Mutating a nanobody against a bacterial DUF2442 protein

Our target was a bacterial DUF2442 domain-containing protein: MNIATIEVQPRVEHVEVSNDRLVVTLADGRTVSVPLEWYPRLLHATEEERSDWRVFEDTEDRDIIHWEQLDEFIPAIALLAGVPSRESRRSFERWLSSRVKKSPHSFNQTDAS

The binder began as this nanobody, numbered sequentially along its chain: EVQLVESGGGLVQPGGSLTLSCAASGFTFNNYFMAWYRQAPGKKRELVAGIISGGRAPYADSVKGRFTISRDNAKNSVYLQMNSLRAEDTAVYYCAAIRLNDDDLTVRVYWGQGTLVTVSS

Computed backbone of the complex, before any changes:
């Protein structure tokens, strides 16, 4: 089989977050490691928050990693393509402020990224 | 304008049932993963259930066997059937719509206003 002619959907098998890297292991054997500062919510997260991840698929069967406590979504294909967070500074600062106060959240909020 | 409008919340006794509904508008509903989240006072928001066309439908362990998510693409609606309700199910329940945008590989998320479910003994 010539692997260069086959497009393999990136399936997330494992996620680790260190102090400086986000490391994702794919089912096809690839390991993708990116700087953690690409994802400010993960950078500012506790170890418990960083470890509380889940994978779900979009409507085209592509894996998305979701950290429930951070409300952070990272598609596996974005990691392979080298796409960092595109969250605006204002959105990030709003999220950061909500973590300091008990149970703040945005109703009917539209997030970009 | 995108809107997600939850309904069906209310007061119910333990062991009772409720059906939550979420009506969506302003986007192409079929292209989104639809989910229910909940947040009890003083607690973190957590995923309750999600559903996509042709994909996995994750449930929180605490609701497996009691809650069922479904969607009606013709009516742009997602539902959460909640049976055997317990006091710990008391929370504000939020509808969410999630999509990967092919153009820039970002994730679009919309949130509803929430509907309160109170399970009181």
């Amino acid at each position: 089989m010539n692997i260069a002619t086959i497009e393999v959907q990136p399936r997330v098998e494992h996620v680790e977050v260190s102090n400086d890297r986000l490391v994702v292991t794919l089912a096809d054997g690839r390991t993708v490691s990116v700087p953690l500062e690409w994802y400010p919510r993960l950078l500012h997260a506790t170890e418990e928050e960083r470890s509380d991840w889940r994978v779900f698929e979009d409507t085209e069967d592509r894996d998305i990693i979701h950290w429930e406590q951070l409300d952070e979504f990272i598609p596996a294909i974005a990691l392979l393509a080298g796409v960092p967070s595109r969250e605006s500074r204002r959105s990030f600062e709003r999220w950061l402020s909500s973590r300091v106060k008990k149970s703040p959240h945005s109703f009917n909020q539209t997030d970009a990224s | 304008e995108v809107q997600l409008v939850e309904s069906g919340g209310g007061l119910v006794q333990p062991g009772g049932s409720l059906t939550l509904s979420c009506a969506a508008s302003g986007f192409t509903f079929n292209n989104y993963f639809m989910a229910w989240y909940r947040q009890a006072p003083g607690k973190k928001r957590e995923l309750v259930a999600g559903i996509i066309s042709g994909g996995r439908a994750p449930y929180a362990d605490s609701v497996k066997g009691r809650f069922t998510i479904s969607r009606d693409n013709a009516k742009n609606s997602v539902y959460l059937q909640m049976n055997s309700l317990r006091a710990e199910d008391t929370a504000v329940y939020y509808c969410a719509a999630i999509r990967l945008n092919d153009d820039d590989l970002t994730v679009r998320v919309y949130w509803g206003q929430g509907t309160l479910v109170t399970v009181s003994s």

Every structure and binding outcome here was predicted by computer, and none was measured.

We began with D102Y/V107F, in the binder's CDR3 loop. Asp102 had formed a salt bridge with target Arg62, close to the like-charged Glu60, and Val107 had rested on target Phe73 and Pro75. Relative to the starting design, our initial incumbent, the pair was predicted to strongly disfavor complex formation. No reliable bound structure emerged, so the lost charge and the added bulk were only possible causes.

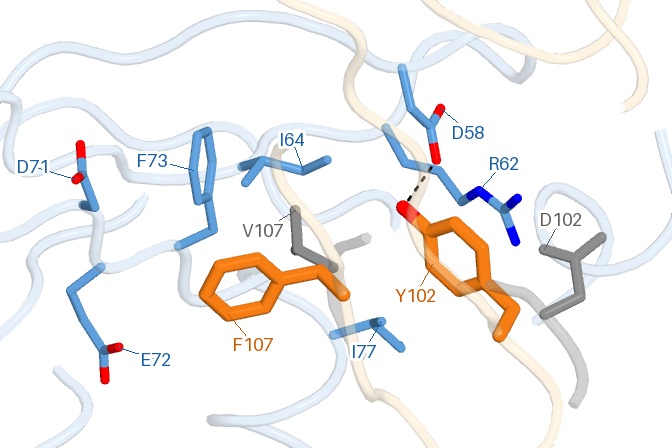
D102Y/V107F is shown near target Arg62 and Phe73, with old side chains in gray, new ones in orange and target residues in blue. Here and below, any dashes link polar atoms that lie close in one sampled model; the text goes by what most predictions agree on, which may be fewer bonds.

Next came L100I/L105I, also in CDR3. Leu100 had lain against target Asp58, Arg62 and Pro75, and Leu105 against Ile77 and Ala78. Carrying these mutations, the binder was impaired in predicted binding compared with the incumbent, and its placement was uncertain. Isoleucine is as large as leucine but branches nearer the backbone, so shape may have mattered at one or both sites.

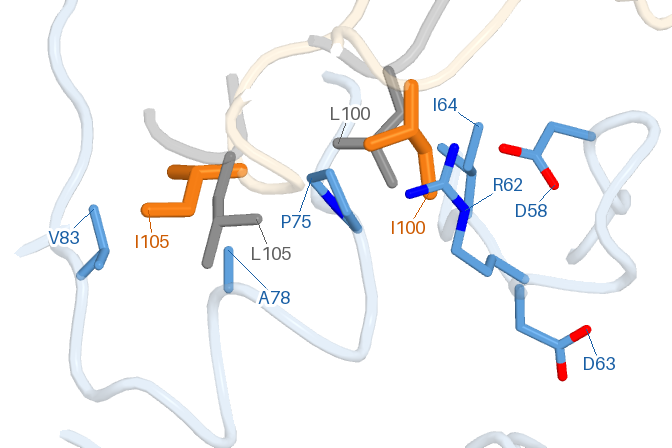
L100I/L105I is shown with target Arg62, Pro75 and Ala78.

In I98F/D102G, the binder exchanged Ile98, which had touched target Phe56 and Phe73, and Asp102, the partner of target Arg62. This candidate was computed to underperform the incumbent by a wide margin. It gave no dependable structure, though a ring might have crowded the target's phenylalanines, and glycine might have loosened the loop.

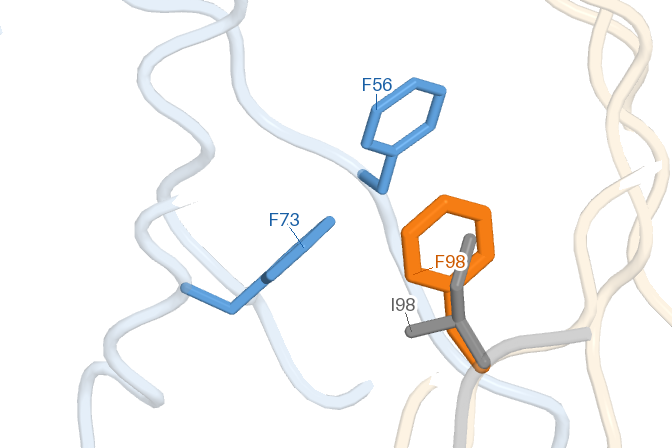
I98F is shown with target Phe56 and Phe73.

I52Y/L100W changed Ile52 in CDR2, which had grazed target Glu57 and Asp58, and Leu100, seated on target Asp58, Arg62 and Pro75. Binding dropped below the incumbent's, per the model. The new contacts could not be trusted, but either aromatic may have been too large for its site.

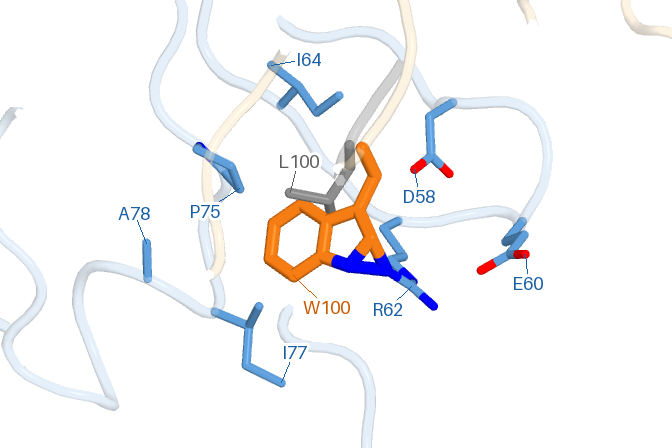
L100W is shown with target Asp58, Arg62 and Pro75.

N31S/R56E replaced Asn31 in CDR1, which had a backbone hydrogen bond with target Thr59, and Arg56 in CDR2, which had just reached target Glu57. In the prediction, the pair seemed to disfavor complex formation relative to the incumbent. The binding geometry stayed unresolved, although a glutamate near that acidic stretch of the target could have been repelled.

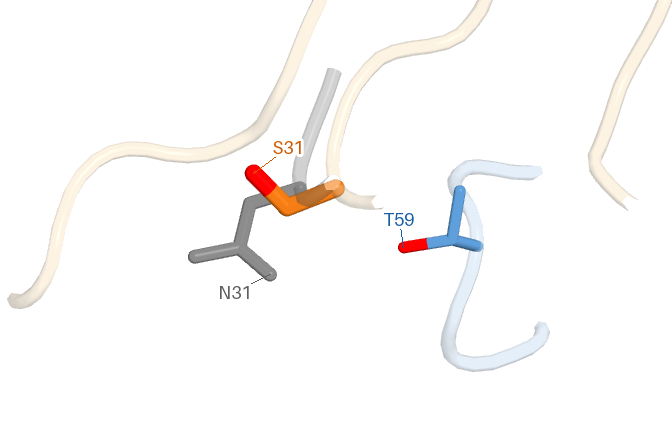
N31S is shown with target Thr59.

N31D/I52T altered the binder's Asn31, hydrogen-bonded to target Thr59, and Ile52, at the edge of target Glu57 and Asp58. Carrying both, the binder improved in predicted binding and became the new incumbent. Asp31 only brushed target Thr59, while Thr52 settled against it. A smaller, polar residue at 52 plausibly suited this polar surface, but neither mutation was tested alone.

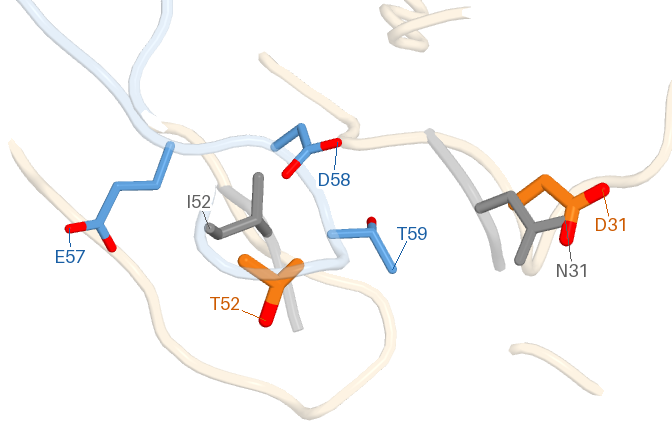
N31D/I52T is shown with target Glu57, Asp58 and Thr59.

On that background came D104M/V109A in CDR3. Asp104 had made a backbone hydrogen bond with target Arg86, and Val109 had leaned on target Phe73. With these in place, the modelled binder underperformed the incumbent. Met104 lay against target Arg62, and Ala109 still reached Phe73. Binder Asp103 gained a salt bridge to target Arg86 and binder Tyr37 met target Glu68, but Asp102 lost its bridge to Arg62. That loss, or thinner cover over Phe73, may have outweighed the gains.

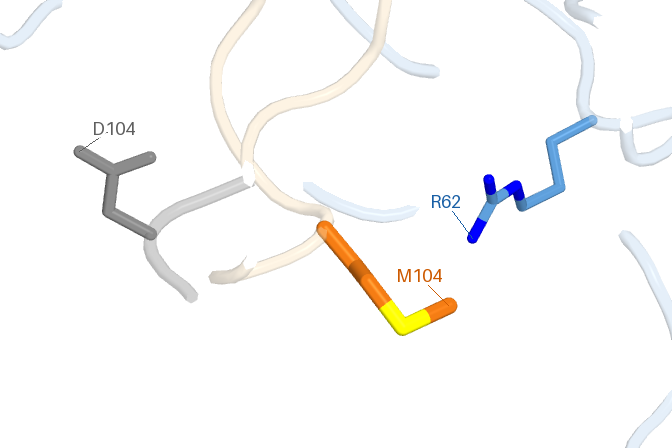
D104M is shown with target Arg62, the old binder overlaid on the new pose.

L100D/L105H replaced the binder's Leu100, then touching target Asp58, Arg62, Pro75 and Ile77, and Leu105, touching Ile77 and Ala78. Computed binding fell far below the incumbent's. No credible complex was found, but charged or polar groups were probably a poor match for this largely nonpolar patch.

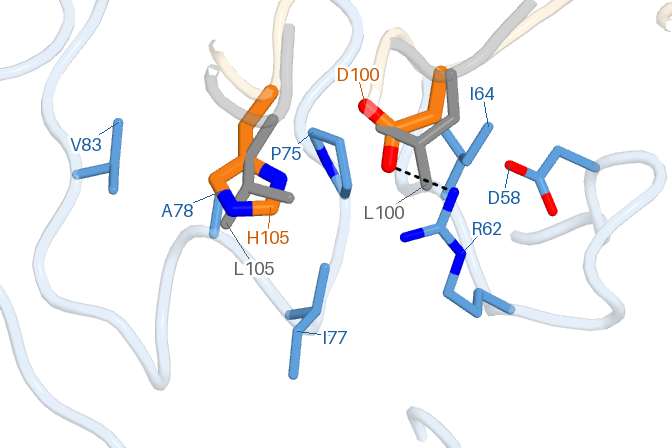
L100D/L105H is shown with target Asp58, Pro75, Ile77 and Ala78.

F33Y/S53G changed Phe33 in CDR1, which had rested on target Phe56, and Ser53 in CDR2, which had skimmed target Thr59. Relative to the incumbent, the pair was predicted to strongly favor complex formation, and both mutations were carried forward. Tyr33 kept the Phe56 contact and reached target Asp58, and both Tyr33 and Gly53 made backbone hydrogen bonds with Thr59. Glycine may have let the loop approach more closely, while tyrosine offered a more polar ring to a polar edge.

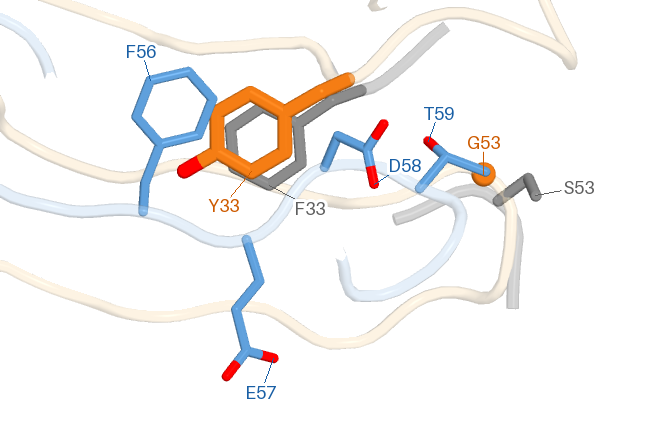
F33Y/S53G is shown with target Phe56, Asp58 and Thr59.

I98W/D102Y returned to CDR3, where Ile98 had contacted target Phe56 and Phe73 and Asp102 had paired with target Arg62. This binder was severely impaired in predicted binding against the new incumbent. Trp98 touched the same rings, and Tyr102 lay on Arg62 without a salt bridge. Binder Leu47 and Pro58 gained contact with Phe56, but Tyr33 and Gly53 lost their bonds to target Thr59, and Thr52 its packing there. Bulk in CDR3 may have levered the other loops away.

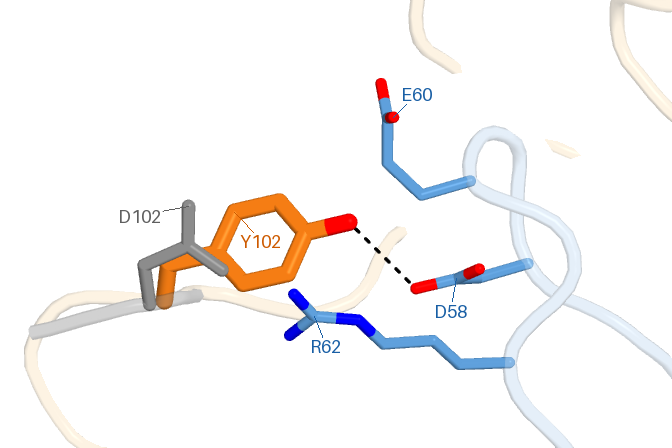
D102Y is shown with target Asp58, Glu60 and Arg62.

I98F/D102G was then applied to this incumbent, whose Ile98 sat on target Phe56 and Phe73 and whose Asp102 bridged to Arg62. With the pair in place, the binder was predicted to underperform the incumbent badly, and it could not be placed reliably. The changes in CDR1 and CDR2 apparently did not compensate for crowding at 98 or the missing side chain at 102.

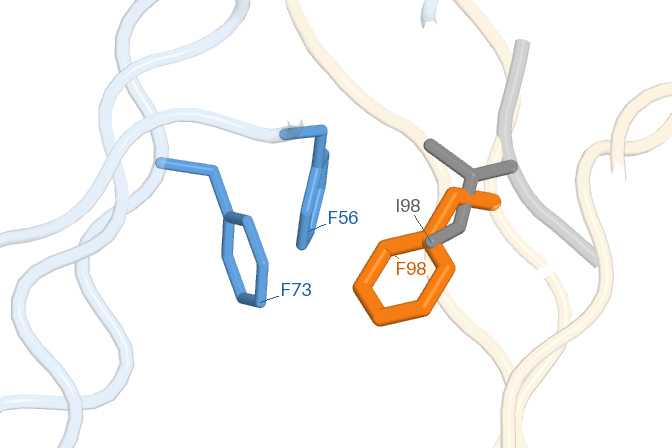
I98F is shown beside target Phe56 and Phe73.

Y33F/T52N changed the binder's Tyr33, which had touched target Phe56 and Asp58 and bonded with Thr59, and Thr52, which had also met Thr59. Binding dropped from the incumbent's level, per the model. Phe33 retained only Phe56, Asn52 hydrogen-bonded to target Asp61, and binder Asp104 met target Arg86. However, binder Gly53 lost its bond to Thr59 and binder Arg56 its salt bridge to Asp61, so the new hydrogen bond may have displaced better interactions.

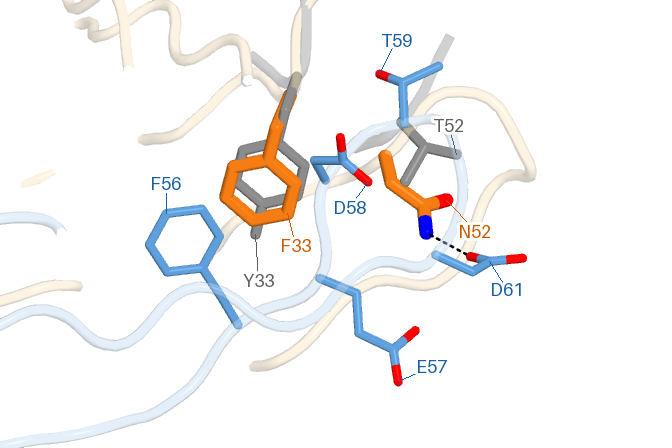
Y33F/T52N is shown with target Phe56, Thr59 and Asp61.

R56L/D102E replaced binder Arg56, by then salt-bridged to target Glu57 and Asp61, and Asp102, bridged to target Arg62. The pair was predicted to strongly disfavor complex formation relative to the incumbent. Leu56 scarcely reached Glu57, whereas Glu102 kept the Arg62 bridge and stayed near target Glu60. Losing the arginine seemed the likelier cause, though the longer acid could also have contributed.

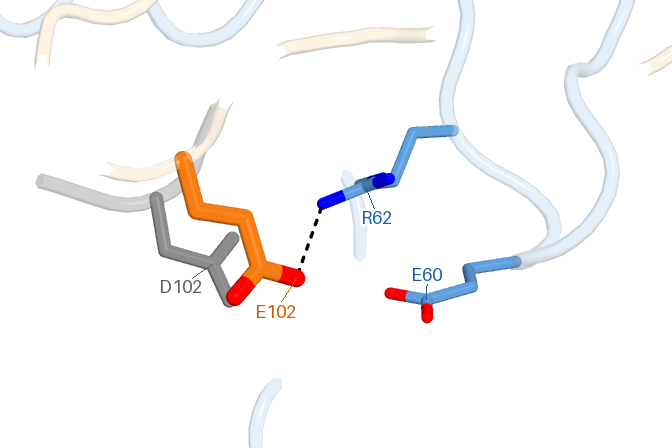
D102E is shown with target Glu60 and Arg62.

Y32L/T106D altered binder Tyr32, in slight contact with target Thr59, and Thr106, which had lain against target Arg86. Carrying these, the binder was greatly impaired in computed binding beside the incumbent. Leu32 made no lasting contact, Asp106 stayed on Arg86, and the nanobody shifted. Its Asp103 and Asp104 gained salt bridges to target Arg86 and Arg62 respectively, but Tyr33 left target Asp58, and both Tyr33 and Gly53 lost their Thr59 bonds. The new charge pairs apparently did not repay that disruption.

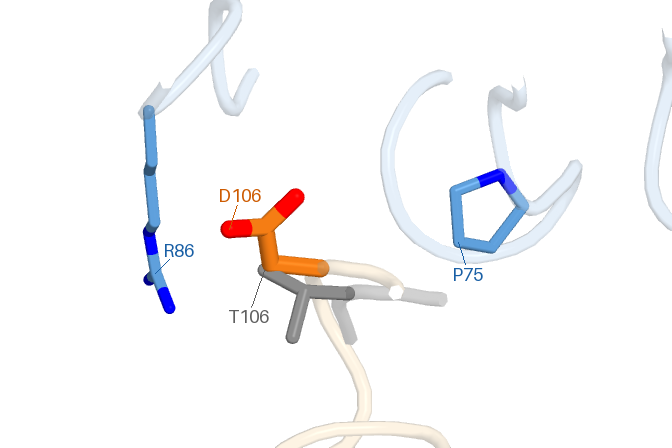
T106D is shown with target Pro75 and Arg86.

D31N/L100F changed binder Asp31, which had grazed target Thr59, and Leu100, which had nestled against target Arg62, Pro75 and Ile77 with a backbone hydrogen bond to Arg62. In the model, this candidate fell far short of the incumbent. Asn31 still only grazed Thr59. Phe100 kept the packing and added target Asp58, but its bond to Arg62 was gone, as was binder Gly53's to Thr59. Despite a new backbone bond between binder Asp104 and target Arg86, the ring may have spoiled the fit.

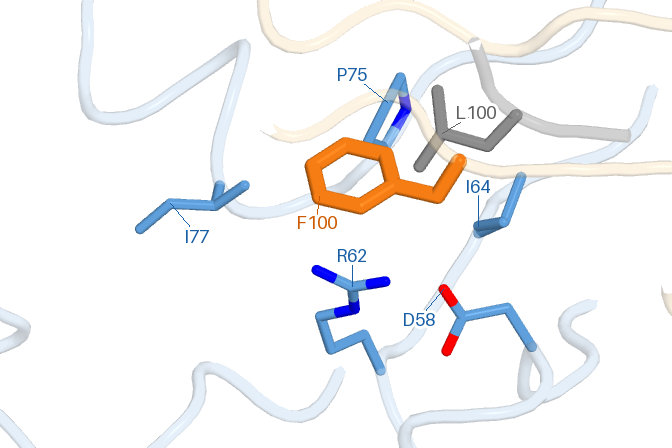
L100F is shown with target Asp58, Arg62, Pro75 and Ile77.

G53S/L100F replaced binder Gly53, bonded to target Thr59, along with that same leucine on target Arg62, Pro75 and Ile77. Predicted binding dropped steeply from the incumbent's. Ser53 hardly met Thr59, and Phe100 again reached target Asp58 while losing the Arg62 bond. Binder Tyr33 lost its Asp58 contact and Thr59 bond, and binder Leu105 came off Ile77. Phe100 was the common suspect in these two candidates, though never isolated.

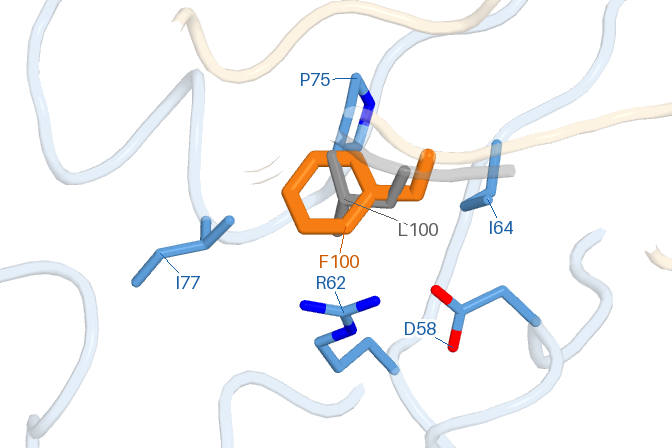
L100F is shown among target Arg62, Ile64, Pro75 and Ile77.

The best design overall therefore carried N31D/F33Y/I52T/S53G. It was predicted to bind far better than the start, with moderate confidence in its modelled interface.

Its sequence was: EVQLVESGGGLVQPGGSLTLSCAASGFTFNDYYMAWYRQAPGKKRELVAGITGGGRAPYADSVKGRFTISRDNAKNSVYLQMNSLRAEDTAVYYCAAIRLNDDDLTVRVYWGQGTLVTVSS

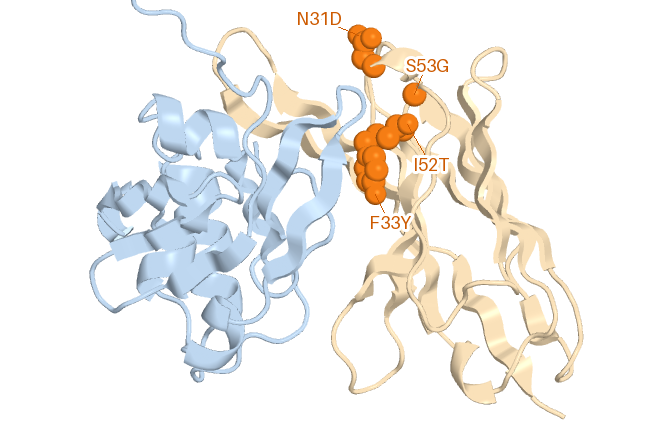
The whole final complex is shown with the target in pale blue, the binder in pale orange and the side chains that differ from the start as orange spheres.

So what did this target want? Along its stretch from Phe56 to Asp61, the predictions favored a binder with tyrosine at 33, a small polar threonine at 52, glycine at 53, and a positive arginine at 56 facing target Glu57 and Asp61. Backbone hydrogen bonds with target Thr59 accompanied the largest gain and broke in several weaker candidates. Binder Asp31 made little contact, and since mutations always came in pairs, all these individual roles remained inferences.

In CDR3, the predictions favored medium-sized aliphatic side chains: Ile98 on target Phe56 and Phe73, Leu100 on Pro75 and Ile77, Leu105 on Ile77, Ala78 and Val83, and Val107 and Val109 around Phe73. Beside them, binder Asp102 paired with target Arg62, and Thr106 rested on target Arg86. The unmutated framework also took part, with Tyr37 on target His66, Lys44 bridging to Asp52, Leu47 on Arg54, and Arg45 and Trp111 engaging Asp71.

The predictions argued against putting aromatic bulk into those CDR3 positions, reshaping its leucines or making them polar, removing the positive charge at 56, and gaining contacts elsewhere at the expense of the hydrogen bonds with target Thr59.